# Mutating an antibody against a glutaredoxin domain-containing protein

The target was a glutaredoxin domain-containing protein from Actinomycetota.

Target sequence: MSEVIFYGADWCSDCRRSKAQLNELGVKYELRDVEKEPEFAIQSELVAGRKNIPVILFEDGKFLVEPSNIQLADALRERGLIA

Starting antibody Fv, numbered sequentially along each chain: VH: QVQLTESGPGLVAPSQSLSITCTVSGFSVSDYIAHWVRQPPGKGLEWLVVISFSGNTAYNSALKSRLSISKDNSKSQVFLKMNSLQTDDTAMYYCARLGNNVYWGQGTTLTVSS VL: DIELTQSPATLSVTPGDSVSLSCRASQSVLGFLHWYQQKSHESPRLLIKYVRGLESGIPSRFSGSGSGTDFTLSINSVETEDFGMYFCQQNEHGPLTFGGGTKLEIK

Predicted complex (target, then binder):
């Protein structure tokens, strides 16, 4: 299991920004494209309780919705995924 | 408070179709994610179908050919339709919101009998 | 299709006992495993989400553990209000299934 699951879509600017941050920090994640796969859209909504993307899910069941770069970095650091 | 209320026909003959309505109240929303789950008497829970906030649907694969789900956002209602009913479709039918925030209706009983 | 196999089917205990209920998935559900309680003539209630996340308002005597395919719900010092049915539920595949349930009953 990837330690980070990323629900998003290519048209979503917040998704592109958060993916770029993960890539720059060298964090591995499983991309789940909610536009290409309707089941991932349902999963994302079940995780977050709302339709907004990106949804970033961690192995401990905690998640972020449309996080800032600071919020995402803090969540990654808290889990030892970055320094 | 969120409330989910199911209403249905109660008794239906075999081979006919089921139509059940779930009415959602208690929150100011334009979109609803809803599941249908059934429970035959004395048995466990069987998930049937979901309709997401965006209208995406997914169905229990064994029942997919007989099920459909839709919603009317203006009335805060979700509809389940099931064709070709048989006696083993007899169950309590629940509408539910599952996932991060969980709410269940009280259920409505369907009996399929001649 | 994914199956969730719960064991035992029935567990008879005296209040005060500590118990463990098993849920086994036919393939990995990652951490997308949740636990519900259902008392007689009631709708189900969420207890544990994402394997070990205790739902708000649920007593701390309930806990969850496991990963991948093997999961456990533990009840430390069973109380009389805990008797009823317990279901595991996954939402990694198809997109959702329930286990067959474990009945917790008084000895």
């Amino acid at each position: 299991m990837s330690e980070v699951i990323f629900y998003g879509a290519d048209w979503c600017s917040d998704c592109r920004r958060s993916k770029a941050q993960l890539n720059e920090l060298g964090v591995k994640y499983e991309l789940r494209d909610v536009e290409k796969e309707p089941e991932f859209a349902i999963q994302s909504e079940l995780v977050a309780g709302r339709k907004n993307i990106p949804v970033i899910l961690f192995e401990d069941g905690k998640f972020l919705v449309e996080p800032s770069n600071i919020q995402l970095a803090d969540a990654l650091r808290e889990r030892g995924l970055i320094a | 408070q969120v409330q989910l209320t199911e209403s249905g026909p109660g008794l239906v003959a075999p081979s006919q179709s089921l139509s059940i309505t779930c009415t959602v109240s208690g929150f100011s929303v334009s979109d609803y994610i809803a599941h249908w789950v059934r429970q035959p008497p004395g048995k466990g829970l069987e998930w049937l179908v979901v309709i997401s906030f965006s209208g995406n649907t997914a169905y229990n694969s064994a029942l997919k050919s007989r099920l459909s789900i839709s919603k009317d956002n203006s009335k805060s209602q979700v509809f389940l339709k099931m064709n070709s009913l048989q006696t083993d479709d007899t169950a309590m039918y629940y509408c539910a919101r599952l996932g991060n925030n969980v709410y269940w209706g009280q259920g409505t009983t369907l009996t399929v009998s001649s | 299709d994914i199956e969730l196999t719960q064991s035992p089917a029935t567990l008879s205990v005296t209040p005060g006992d500590s118990v463990s209920l098993s849920c086994r998935a036919s393939q990995s559900v990652l951490g997308f495993l949740h636990w519900y309680q259902q008392k007689s003539h009631e709708s189900p209630r969420l207890l544990i989400k994402y394997v070990r996340g205790l739902e708000s308002g649920i007593p701390s005597r309930f806990s969850g553990s496991g990963s991948g395919t093997d999961f456990t719900l533990s009840i430390n010092s069973v109380e009389t209000e805990d008797f009823g049915m317990y279901f595991c539920q996954q939402n990694e595949h198809g997109p959702l299934t329930f286990g067959g349930g474990t009945k917790l009953e008084i000895k």

All structures and binding effects here were predicted by computation, and none was measured in an experiment.

## Heavy-chain N100->G and light-chain P95->R

Heavy-chain N100, in CDR-H3, made a backbone hydrogen bond with target L46 and rested against F63. Light-chain P95, in CDR-L3, touched target E39. Changing them to glycine and arginine was predicted to give weaker binding than the starting design, which remained the reference to beat.

R95 formed a salt bridge with E39, while G100 kept the backbone bond but lost F63. That loss, or a floppier loop, may have outweighed the new charge pair.

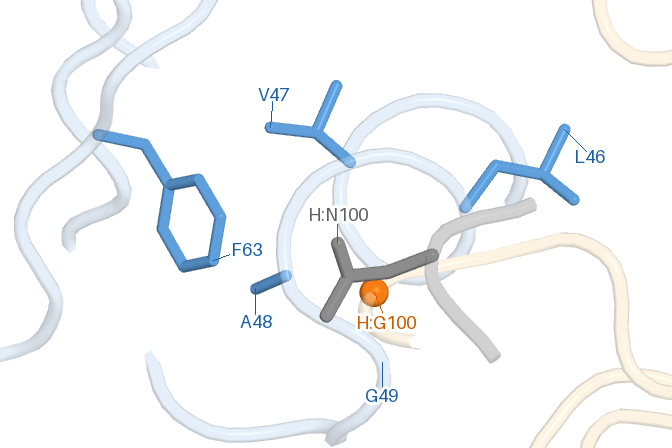
Heavy-chain N100->G near target L46 and F63, with old side chains in gray, new ones in orange and target residues in blue. Each close-up shows one of several predicted models, with close polar atoms joined by dashes; only those that persist from model to model count as bonds in the text.

## Heavy-chain V50->F and S54->Y

In CDR-H2, V50 leaned on target I42, and S54 grazed target E45 and K51. Once both became aromatic, the modelled interaction weakened sharply.

The mutant could not be placed on the target with confidence. Crowding is plausible, but neither ring could be singled out.

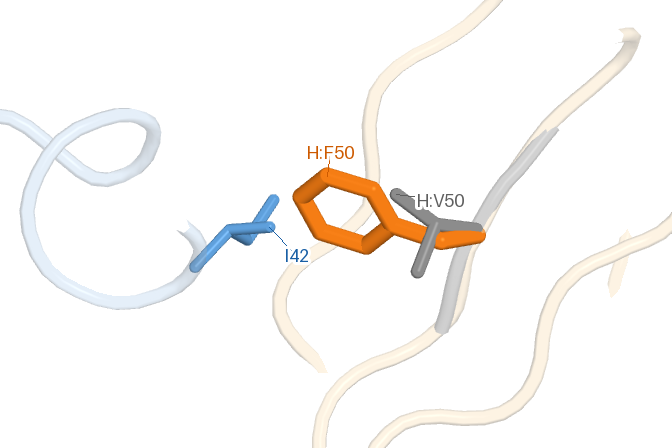
Heavy-chain V50->F beside target I42, overlaid on the reference pose.

## Light-chain H93->G and P95->R

H93 only brushed target E39, which P95 also contacted. With glycine and arginine in their places, predicted binding went up, and this mutant became the reference.

R95 lay against E39 and formed the salt bridge, and light-chain F32 and N91 gained contacts with target Q43. Arginine suits an acidic partner, but its earlier showing suggests that the accompanying mutation mattered too.

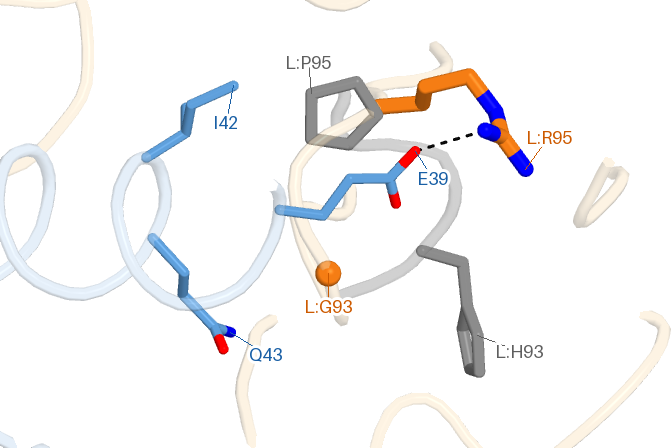
Light-chain H93->G and P95->R with target E39, I42 and Q43.

## Heavy-chain G99->D

G99, in CDR-H3, made only glancing contact with target L46. The G99->D mutant was expected to bind far more weakly than the reference.

The aspartate pressed against L46. Holding a charge against a hydrophobic side chain, with no compensating partner, was probably costly.

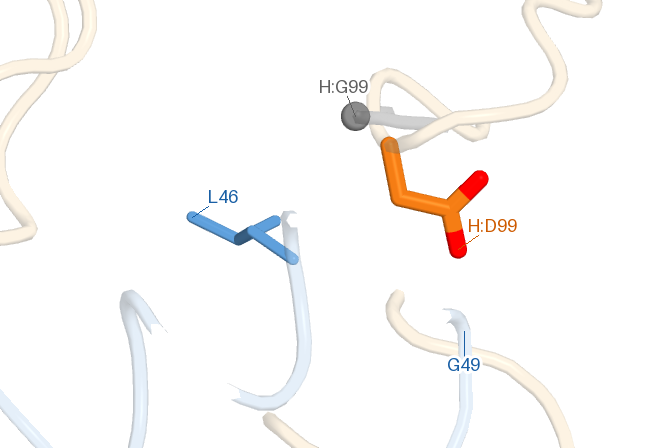
Heavy-chain G99->D near target L46 and G49.

## Heavy-chain S52->L

S52, in CDR-H2, hydrogen-bonded to E45 on the target's helix. Once leucine was introduced, the predicted interaction became much weaker.

L52 touched I42 and E45 but could not replace the hydrogen bond. Heavy-chain V50 and N56 lost target I42, and N100 lost its bond to target L46, as though the extra bulk had pushed the helix away.

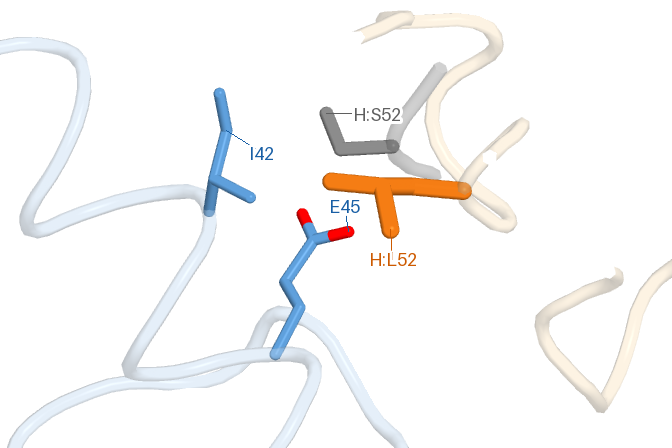
Heavy-chain S52->L beside target I42 and E45.

## Heavy-chain F53->V and L98->I

F53, in CDR-H2, bonded to target E45 through its backbone and spread its ring over E45 and the G49–K51 loop. L98, in CDR-H3, skimmed target L46. With both mutations applied, computed binding went down.

V53 kept E45 and K51 but lost G49 and R50, and heavy-chain S52 lost its bond to E45. I98 still only skimmed L46. Valine may have been too short, though its effect was not isolated.

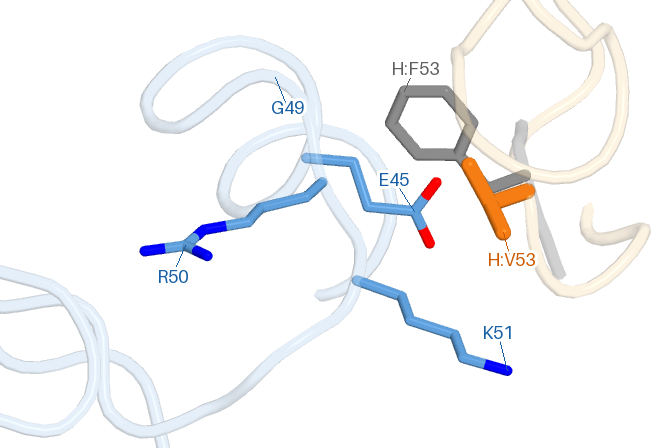
Heavy-chain F53->V with target E45, G49, R50 and K51.

## Heavy-chain L98->G

Here L98, with its marginal hold on target L46, was changed alone. The glycine mutant was predicted to bind more weakly than the reference.

G98 had no lasting target contact. So small a change hardly explains the drop; leucine may instead have helped shape CDR-H3.

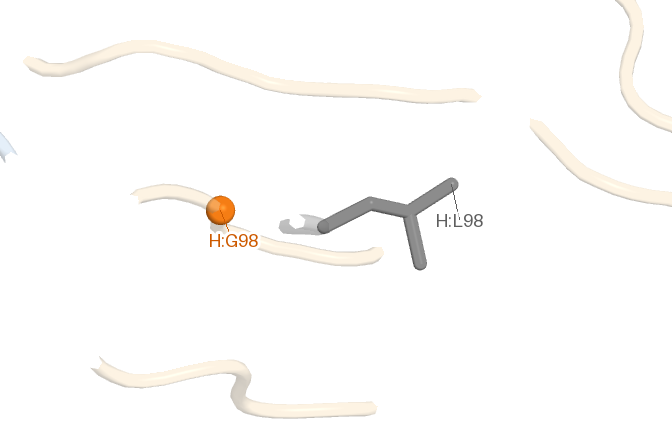
A close-up of heavy-chain L98->G.

## Heavy-chain F53->V and light-chain R52->G

This mutant replaced heavy-chain F53, which covered target E45 and G49–K51, along with light-chain R52, a CDR-L2 residue loosely touching target E59 and D60. The modelled interaction weakened.

V53 kept its backbone bond to E45, but its side chain reached only K51, and G52 lost touch with the target. Valine again looked short, although removing a positive charge near two acids could also have hurt.

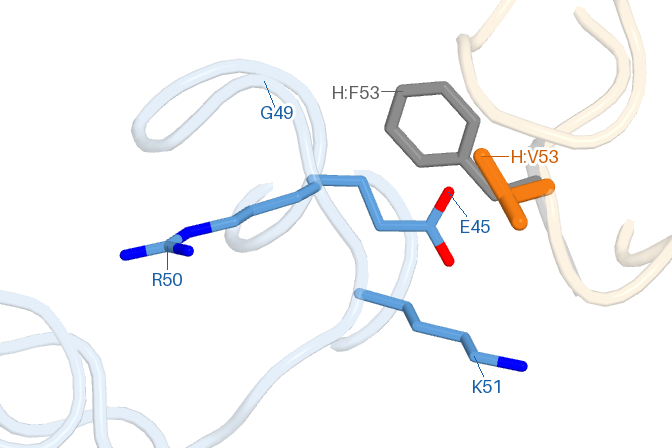
Heavy-chain F53->V against target E45 and the G49–K51 loop.

## Heavy-chain F53->I

The same ring over target E45 and G49–K51 was next exchanged for isoleucine. Predicted binding rose, making this the new reference.

I53 kept the backbone bond and contacted E45, R50 and K51. Light-chain N91 also gained target L46, and light-chain E92 hydrogen-bonded to target Q43. Isoleucine may have offered the reach that valine lacked while fitting more easily than a ring.

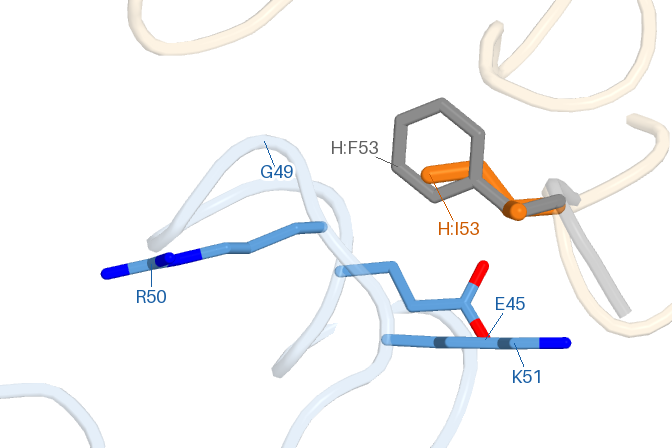
Heavy-chain F53->I with target E45, G49, R50 and K51.

## Heavy-chain I53->L with light-chain F32->Y and N91->D

Heavy-chain I53 touched target E45, R50 and K51. Light-chain F32, in CDR-L1, sat against target I5, Q43 and L57, while light-chain N91, in CDR-L3, touched target L46 and bonded to Q43 through its backbone. The triple mutant was expected to bind far more weakly than the reference.

Y32 added a hydrogen bond to target Y7, but L53 lost K51, D91 lost L46, and light-chain E92 and G94 lost bonds to the helix. Another aspartate near L46 was a plausible culprit, though the three effects could not be separated.

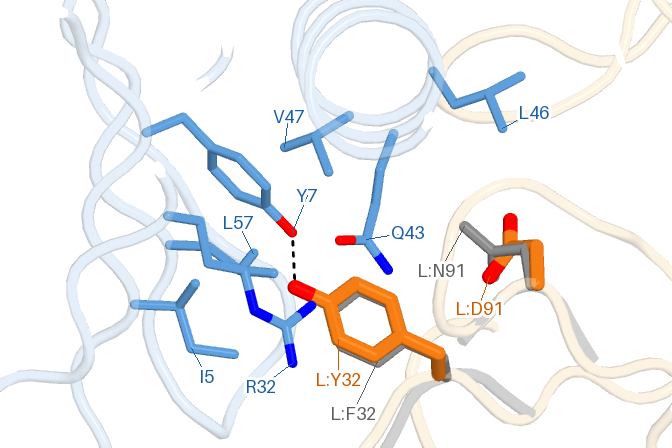
Light-chain F32->Y and N91->D among target I5, Y7, Q43, L46 and L57.

## Heavy-chain N56->L with light-chain G53->Q and N91->S

Heavy-chain N56, in CDR-H2, lay against target I42. Light-chain G53, in CDR-L2, had no stable contact, and light-chain N91 engaged target Q43 and L46. Once all three were changed, the predicted interaction strengthened, and the mutant took over as reference.

L56 gave I42 a hydrophobic partner, Q53 hydrogen-bonded to the backbone of target D60, and S91 kept the Q43 bond while releasing L46. The first two changes looked helpful, but the gain belonged to the set.

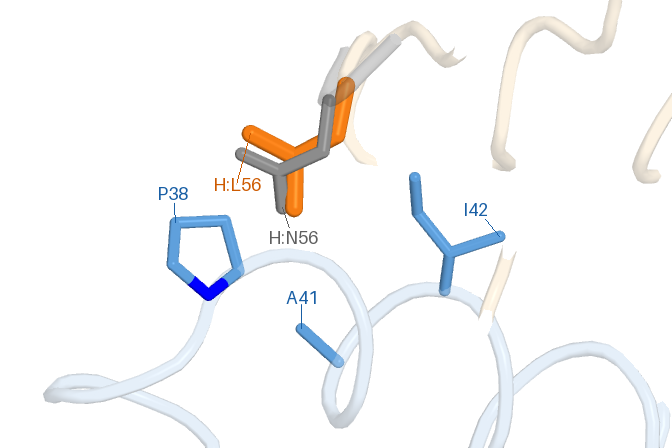
Heavy-chain N56->L beside target P38, A41 and I42.

## Light-chain G94->N

G94, in CDR-L3, made a backbone hydrogen bond to target E39. With asparagine there, computed binding fell steeply.

N94 touched E39 without that bond. Light-chain F32 and S91 lost target Q43, and heavy-chain N100 lost its bond to target L46. The loop probably needed glycine's small size or backbone freedom.

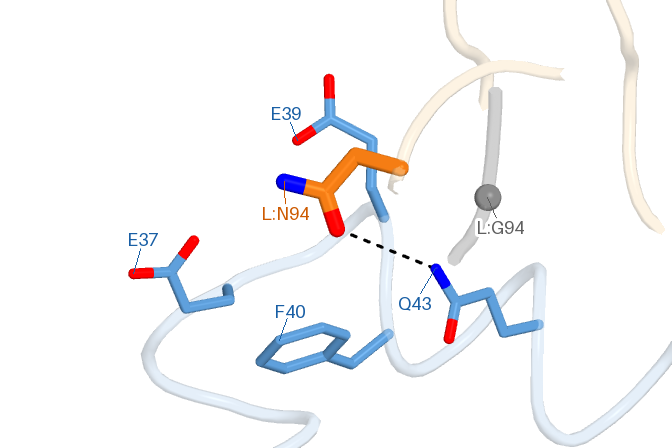
Light-chain G94->N near target E39, F40 and Q43, with the reference overlaid on the mutant's pose.

## Heavy-chain L98->M and light-chain G93->S

Heavy-chain L98 brushed target L46, and light-chain G93 brushed target E39 and Q43. This mutant was predicted to bind much more weakly than the reference.

Both replacements made similarly faint contacts, but heavy-chain N100 and light-chain G94 lost their backbone bonds to the helix. Either mutation might have reshaped its loop.

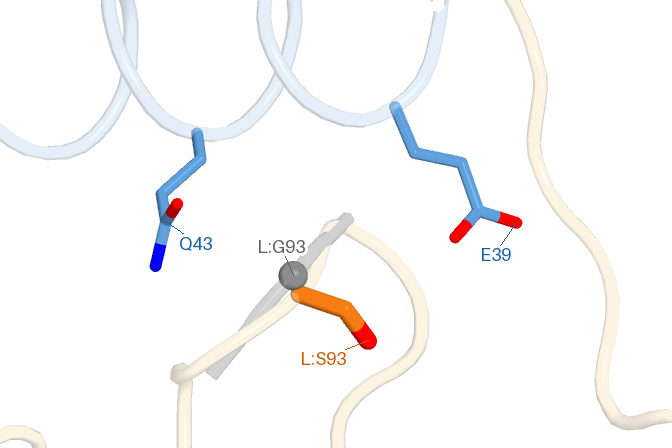
Light-chain G93->S near target E39 and Q43.

## Heavy-chain S54->M

By now, S54 hydrogen-bonded to target E45 through both backbone and side chain. After methionine was introduced, the modelled interaction was essentially unaltered, so serine stayed.

M54 kept the backbone bond and traded the other for contact with target K51, apparently an even exchange.

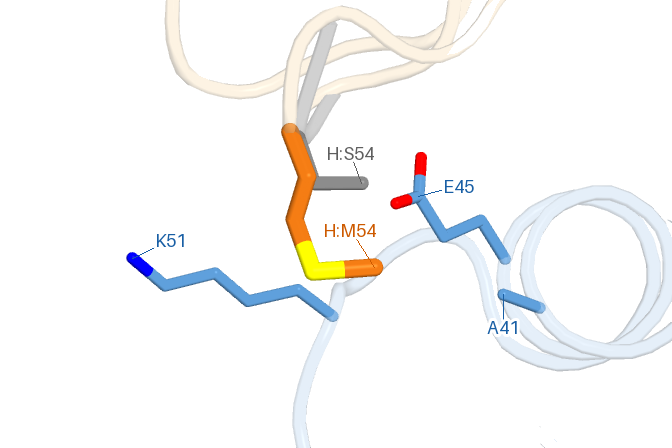
Heavy-chain S54->M with target A41, E45 and K51.

## Heavy-chain N100->T and light-chain Q53->M

Heavy-chain N100 bonded to the backbone of target L46, and light-chain Q53 to that of target D60. With both mutated, predicted binding stayed about flat, and the reference was kept.

T100 retained its bond and added one to the backbone of target V47. M53 gave up D60 to lie against target G61 and K62. Both mutations may have been neutral, or they may have cancelled out.

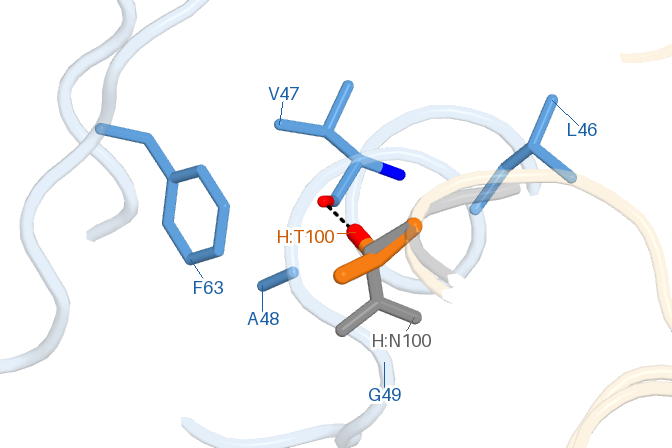
Heavy-chain N100->T near target L46, V47 and F63.

## Heavy-chain S52->E

S52 still hydrogen-bonded to target E45. The glutamate mutant was expected to bind far more weakly than the reference.

E52 put a negative charge beside E45, heavy-chain S54 lost its bonds to that residue, and heavy-chain L56 lost target I42. Repulsion probably compounded the size problem suggested by leucine.

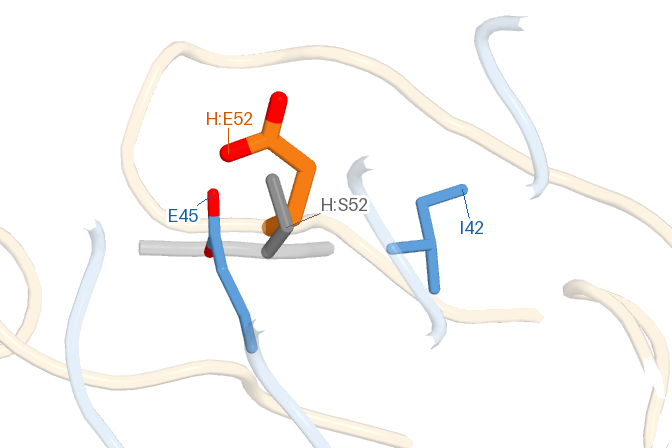
Heavy-chain S52->E beside target I42 and E45.

## Light-chain G31->L

G31, in CDR-L1, made no persistent contact with the target. Once leucine replaced it, the predicted interaction strengthened, and this became the reference.

L31 settled against target L57 and E59, and light-chain Q53 gained a bond to the backbone of target G61. Leucine likely filled unused space beside a hydrophobic strand residue.

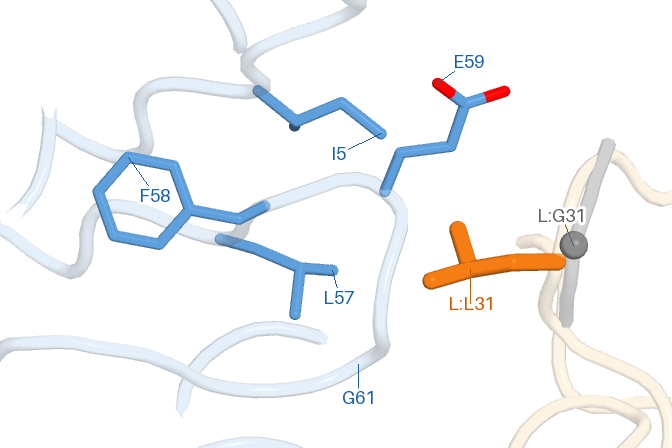
Light-chain G31->L near target I5, L57 and E59.

## Heavy-chain L56->Y

L56 rested on target I42. With tyrosine there, computed binding held roughly level, so leucine was retained.

Y56 reached target P38 and A41 as well as I42. There was apparently room for a ring, but the wider contact brought no clear benefit.

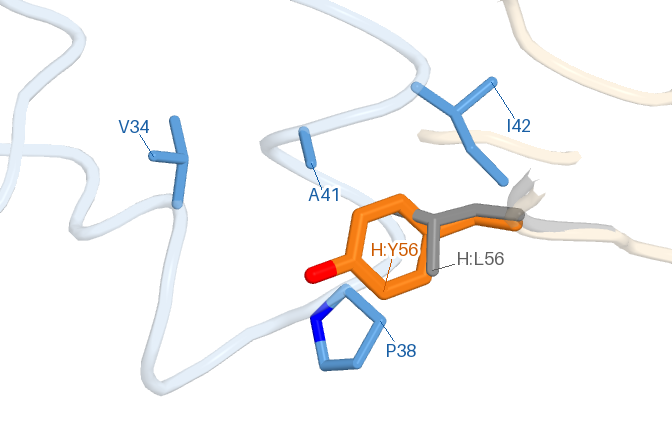
Heavy-chain L56->Y with target P38, A41 and I42.

## The final design

The best design was the light-chain G31->L mutant, which also carried heavy-chain F53->I and N56->L and light-chain G53->Q, N91->S, H93->G and P95->R. It was predicted to bind far better than the starting antibody, with a confidently modelled interface.

Final sequence: VH: QVQLTESGPGLVAPSQSLSITCTVSGFSVSDYIAHWVRQPPGKGLEWLVVISISGLTAYNSALKSRLSISKDNSKSQVFLKMNSLQTDDTAMYYCARLGNNVYWGQGTTLTVSS VL: DIELTQSPATLSVTPGDSVSLSCRASQSVLLFLHWYQQKSHESPRLLIKYVRQLESGIPSRFSGSGSGTDFTLSINSVETEDFGMYFCQQSEGGRLTFGGGTKLEIK

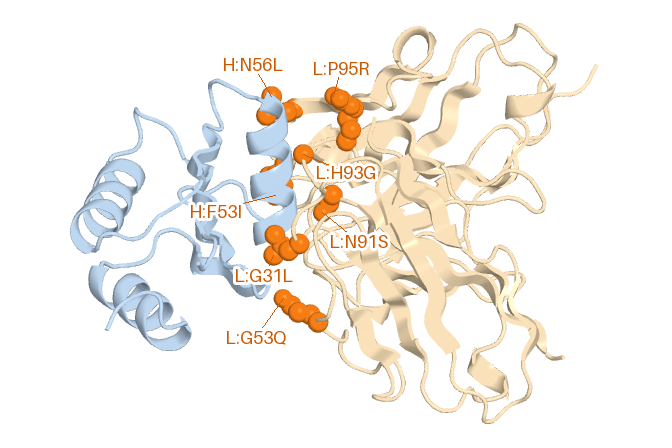
The final complex, with the target in pale blue, the antibody in pale orange and mutated side chains as orange spheres.

## What this target wants from a binder

The predictions favored a close fit along the target's E39–L46 helix. Target E45 was best served by a small hydrogen-bonding serine at heavy-chain 52, with isoleucine at heavy-chain 53 reaching toward target R50. Heavy-chain V50 and L56 supplied hydrophobic cover for target I42, and heavy-chain I33 did so for L46, whose backbone bonded to heavy-chain N100.

On the light chain, the favored arrangement paired R95 with target E39 and E92 with target R32, kept glycines at 93 and 94, and bonded S91 to target Q43. Hydrophobic light-chain L31 and F32 covered the target's L57 and I5, while light-chain Q53 bonded to the backbone of target D60 and G61.

The predictions argued against bulk or negative charge at heavy-chain 52, aspartate at heavy-chain 99, and replacing light-chain G94 with asparagine. They also favored leaving heavy-chain L98 alone and avoiding paired aromatics at heavy-chain 50 and 54. Extra contacts were not enough by themselves: the largest predicted losses often came with broken hydrogen bonds to the helix.